A tyrosine projects from a helix of CtsR, a transcriptional regulator from Streptococcus sp. DD12. It lies in a site that also takes in a proline, several polar and basic side chains, and a glycine-rich loop.

The target sequence is: MKNTSDSIEAYIKQLIAQTGFAEIQRSRLADDFSVVPSQINYVLKTRFNANQGYLVESKRGGGGYIRIVRVEYSDQHQLVQEVLESIGQQISQTVFMDIIQLLYERQVLTQREGTILLAATTDDILGENAASLRANMLREILQRIDRKG

The starting design, a 94-residue minibinder, is: SDVRIVRTETEPVGDGEARIIVPEAEDGALHGDAFYRRPDSDEELYVLSAFLEPGADEVEVEIIDDEDVSDEVLEEIKDLLRRAFRRELEAQRQ

Every structure and binding outcome here is computed rather than measured. Each mutant is built on the best design so far, the incumbent, and compared with it.

Following R4S/H31F, the complex is predicted to be more stable, and both changes carry forward. On binder strand 3, F31 gives up histidine's hydrogen bond to target S38 but still lies against S38, Q39 and Y42, a patch that may prefer a nonpolar ring. Target Y42 also trades binder E26 and D27 for E53. Binder position 4 makes no lasting contact either way, although its contribution cannot be separated out.

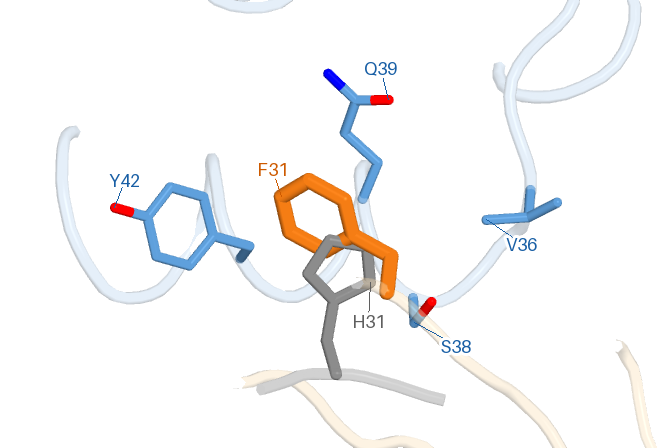
H31F is shown with the old side chain gray, the new one orange, and target V36, S38, Q39 and Y42 blue. The close-ups each come from a single predicted structure, whose polar contacts are dashed; the text follows the consensus of the predictions, so the two can differ.

The predicted effect of S1Q/E53V on binding is a reduction, so the incumbent stays. Binder S1 has no stable contact, while loop residue E53 rests against target Y42. The mutant cannot be placed reliably on the target, which leaves the cause open.

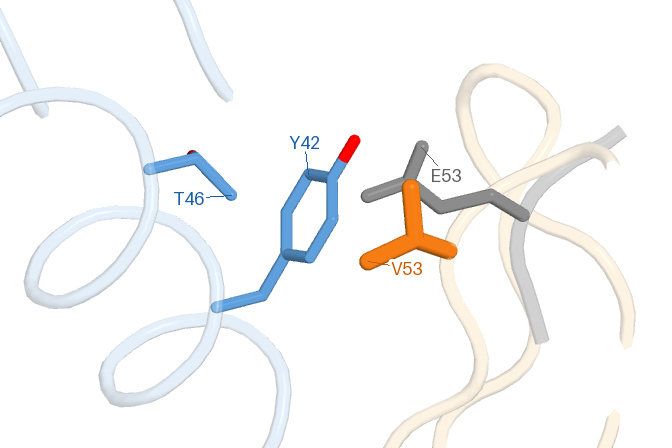
E53V is shown with target Y42 and T46.

The A56G mutant's modelled engagement with the target likely intensifies, and it becomes the incumbent. Neither residue at this loop position touches the target consistently, so direct contacts do not explain the gain. Glycine's flexibility may permit the accompanying shift in pose, in which binder D2 gains a hydrogen bond to target S5 and the backbone of binder V3 gains one to target Q39.

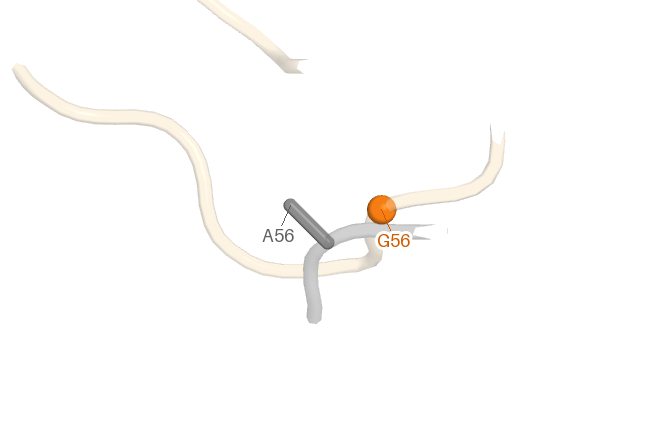
A56G is shown with the old binder laid onto the new pose and no target residue close enough to draw.

According to the prediction, F31N/E62W makes the binder far worse at holding the target. Binder F31 now spans target S38, N41, Y42 and K45, whereas asparagine reaches only S38. On binder strand 5, tryptophan leans on target K45 but forfeits glutamate's salt bridge to R26 and hydrogen bond to S58. Either loss could be costly.

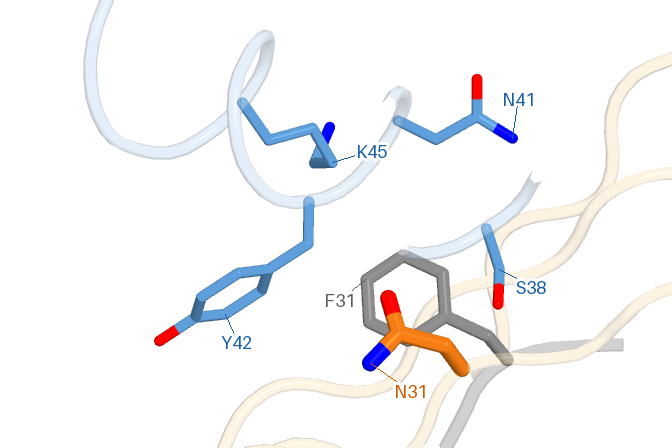
F31N is shown with target S38, N41, Y42 and K45.

The D27W/D33N mutant is expected to be a far worse binder than the incumbent. Binder D27, in a loop, only grazes target Y42, but D33 on strand 3 sits against target P37 and hydrogen-bonds to S38, including its backbone. A carboxylate suits the exposed amides at the start of a helix, and neutral asparagine may serve less well. With no dependable pose for the mutant, this remains conjecture.

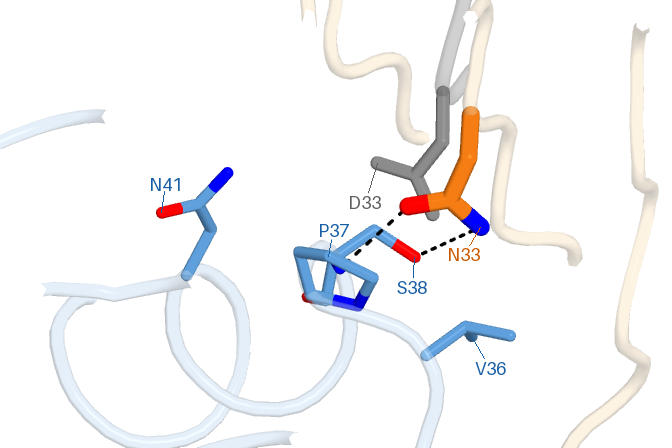
D33N is shown with target V36, P37, S38 and N41.

The model says F35M/I64A greatly weakens the interface. On binder strand 3, methionine loses the ring's contact with target P37, and proline is a good partner for aromatic faces. In the binder loop, A64 loses the backbone hydrogen bond to target G61. Alanine has the same backbone groups as isoleucine, so the branched side chain may help position them.

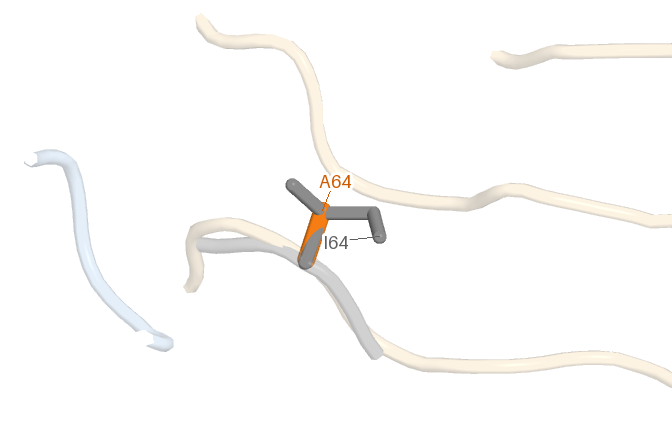
I64A is shown with the old binder laid onto the new pose and no target residue within drawing range.

Following F51I/I63S, the modelled complex is far less stable. Binder position 51, on strand 4, moves from target K45 to Y42, and position 63, on strand 5, lets go of target R60. The original hydrophobic residues plausibly suit the long carbon stems of lysine and arginine. The pose also shifts, undoing the hydrogen bonds of binder D2 and V3.

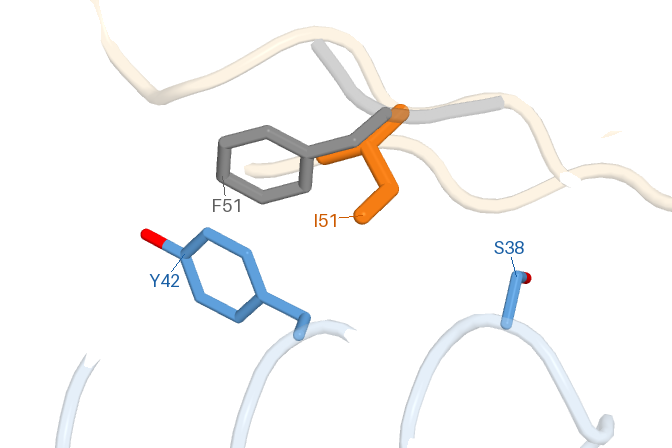
F51I is shown with target S38 and Y42, the old binder laid onto the new pose.

Judged against the incumbent, the computed effect of E26P/I64V is an improvement, and both changes are kept. Binder P26 settles against target Y42, which glutamate only brushes. Binder V64 preserves the backbone bond to target G61 and adds contact with R26. Proline may also stiffen its loop, but either change could account for the gain.

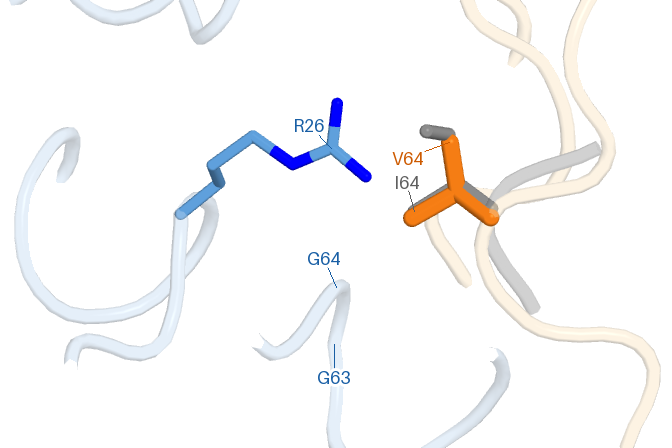
I64V is shown with target R26, G63 and G64.

The I5L/V64F mutant's predicted engagement likely fades sharply. On binder strand 1, leucine loses only a marginal contact with target V36. Binder F64 touches target R26 and G64 but lacks the backbone bond to G61, and neighboring binder D65 loses its bond to target G62. The ring may be too bulky for the two loops to pair closely.

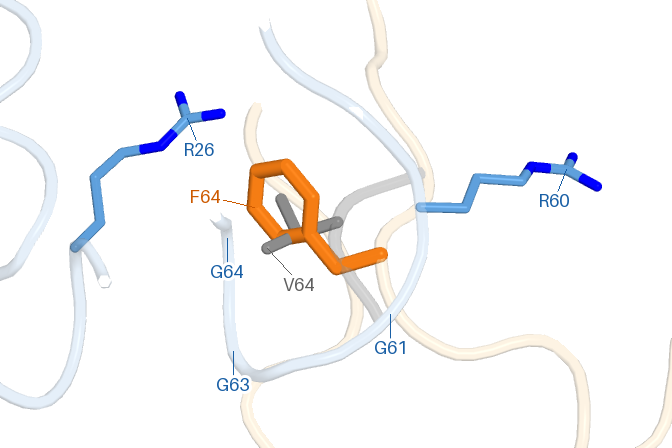
V64F is shown with target R26, R60, G61, G63 and G64.

According to the prediction, D2E/F31S leaves the binder much less able to hold the target. Binder E2 keeps aspartate's charge but loses its contacts with target S5 and Q39. Binder S31 hydrogen-bonds to the backbone of target S38 while abandoning N41, Y42 and K45. The new polar bond apparently cannot make up for these losses.

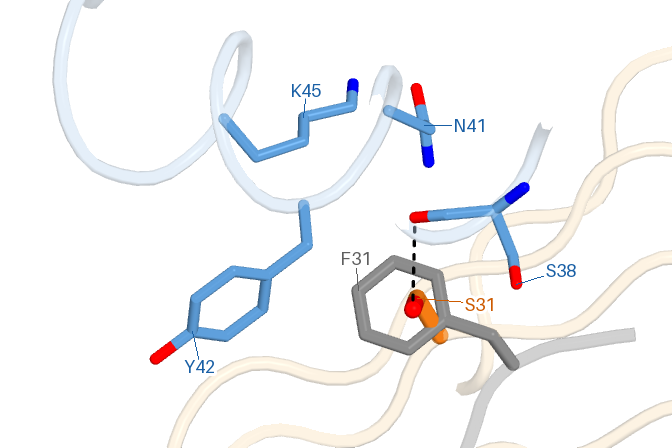
F31S is shown with target S38, N41, Y42 and K45.

The P26D/E62Q mutant is computed to bind far worse than the incumbent. Binder D26 exchanges proline's contact with target Y42 for a hydrogen bond to Q39, and the pose shifts. Binder Q62 holds neither target R26 nor S58, which suggests that glutamate's charge matters as well as its shape.

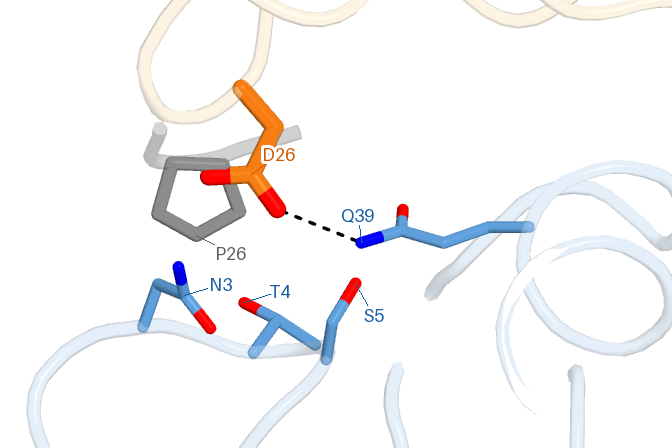
P26D is shown with target N3, T4, S5 and Q39, the old binder laid onto the new pose.

The model says P26D/E62W severely weakens the interface. Binder D26 again leaves target Y42 in a shifted pose, bonding to Q39 and the backbone of T4. Binder W62 again takes up target K45 in place of R26 and S58. Neither change is tested alone, so their shares of the loss are unknown.

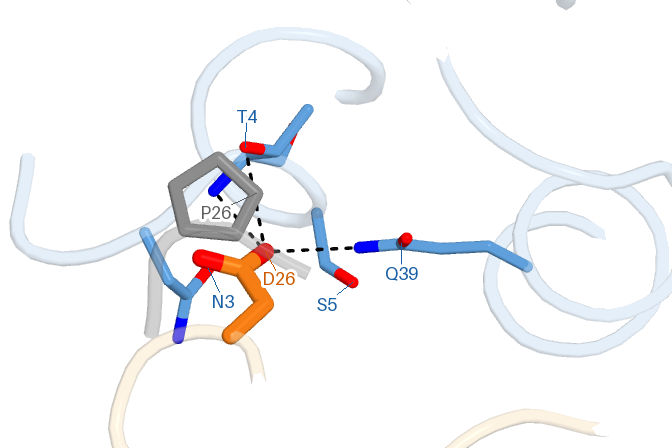
P26D appears with target N3, T4, S5 and Q39, the old binder overlaid on the new pose.

Following I21V/D66Y, the complex is predicted to be much less stable. Shortening binder I21, on strand 2, removes only a faint touch on target V36. In the binder loop, Y66 lies against target G61 and gives up aspartate's salt bridge to R60. The lost charge pair seems the likelier cause.

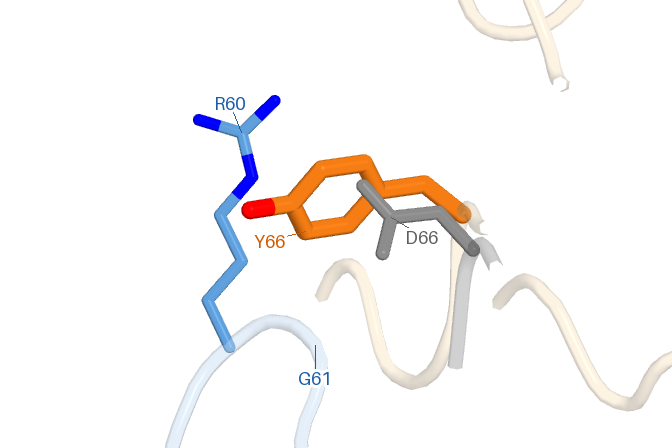
D66Y is shown with target R60 and G61.

The expected effect of V3E/Y46L on binding is a large reduction. Binder V3 nestles against target Q39 and Y42, where a charge may be unwelcome. Binder Y46, on strand 4, contacts target S27 and P37 and hydrogen-bonds to N41, a bond that a leucine side chain cannot offer. The mutant's placement is too uncertain to confirm either explanation.

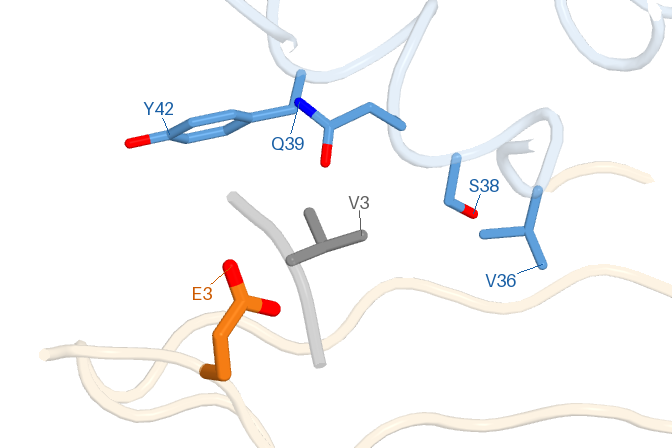
V3E is shown with target V36, S38, Q39 and Y42, the mutant laid onto the earlier design's pose.

In the model, the F31T/D65T mutant's engagement likely fades steeply. Binder T31 hydrogen-bonds to target S38 and still meets Y42, but no longer reaches N41 or K45. Binder D65 bonds to the backbone of target G62 and G63, whereas threonine merely skims R60 and G61. A glycine-rich loop leaves its amides accessible, which probably favors a carboxylate.

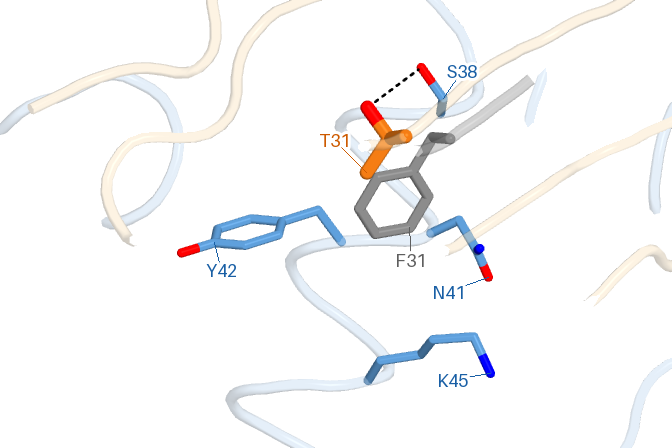
F31T is shown with target S38, N41, Y42 and K45.

According to the prediction, D66E makes the binder about as good at holding the target, so the incumbent keeps D66. Glutamate fits less snugly against target R60 but retains the salt bridge. Charge therefore seems to matter more than length here.

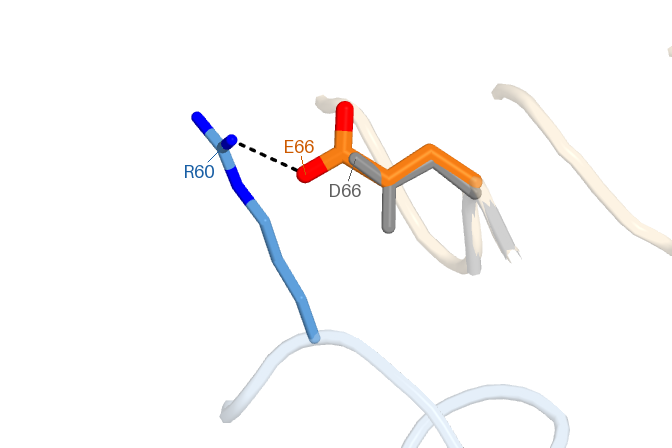
D66E is shown with target R60.

The P26F/G32Y mutant is predicted to be a far worse binder than the incumbent. Binder F26 spreads over target S38, Q39 and Y42, while Y32 on strand 3, like glycine, hardly reaches S38. Meanwhile binder D2 loses contact with target Q39, and binder V3 loses its bond to Q39 and its contact with Y42. The added bulk may displace the binder's N-terminus.

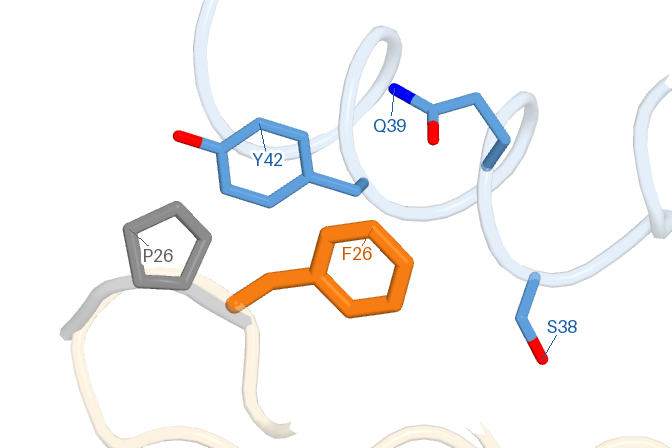
P26F is shown with target S38, Q39 and Y42.

The best design overall carries R4S/E26P/H31F/A56G/I64V. Its interface is modelled with confidence, and it is predicted to bind far better than the start.

Its sequence is: SDVSIVRTETEPVGDGEARIIVPEAPDGALFGDAFYRRPDSDEELYVLSAFLEPGGDEVEVEIVDDEDVSDEVLEEIKDLLRRAFRRELEAQRQ

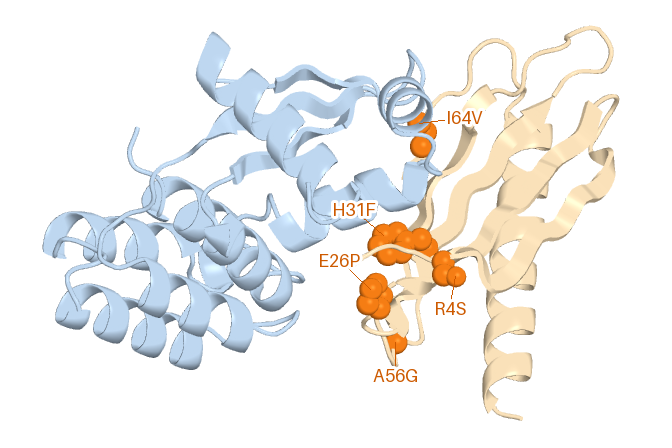
The final complex is shown with the target pale blue, the binder pale orange, and side chains that differ from the start as orange spheres.

Because most changes come in pairs, the preferences of single positions are largely inferred. Around target Y42, the predictions favor nonpolar binder residues: a broad ring at F31, with compact P26 and V3 nearby and D2 reaching target S5. Around target P37 and S38, they favor the binder's aromatic F35 and Y46 and the carboxylate of D33. Hydrophobic binder F51 and I63 cover target K45 and R60.

Toward the target's arginines and glycine-rich loop, the predictions favor acidic binder residues: E62 for R26, D65 for the loop backbone, and either acid at position 66 for R60. They also favor a modest branched side chain at binder position 64 and, away from the interface, glycine at position 56. They argue against small polar residues at binder position 31, removal of the interface acids, and bulky rings at positions 26, 32 or 64, even where such changes bring new contacts.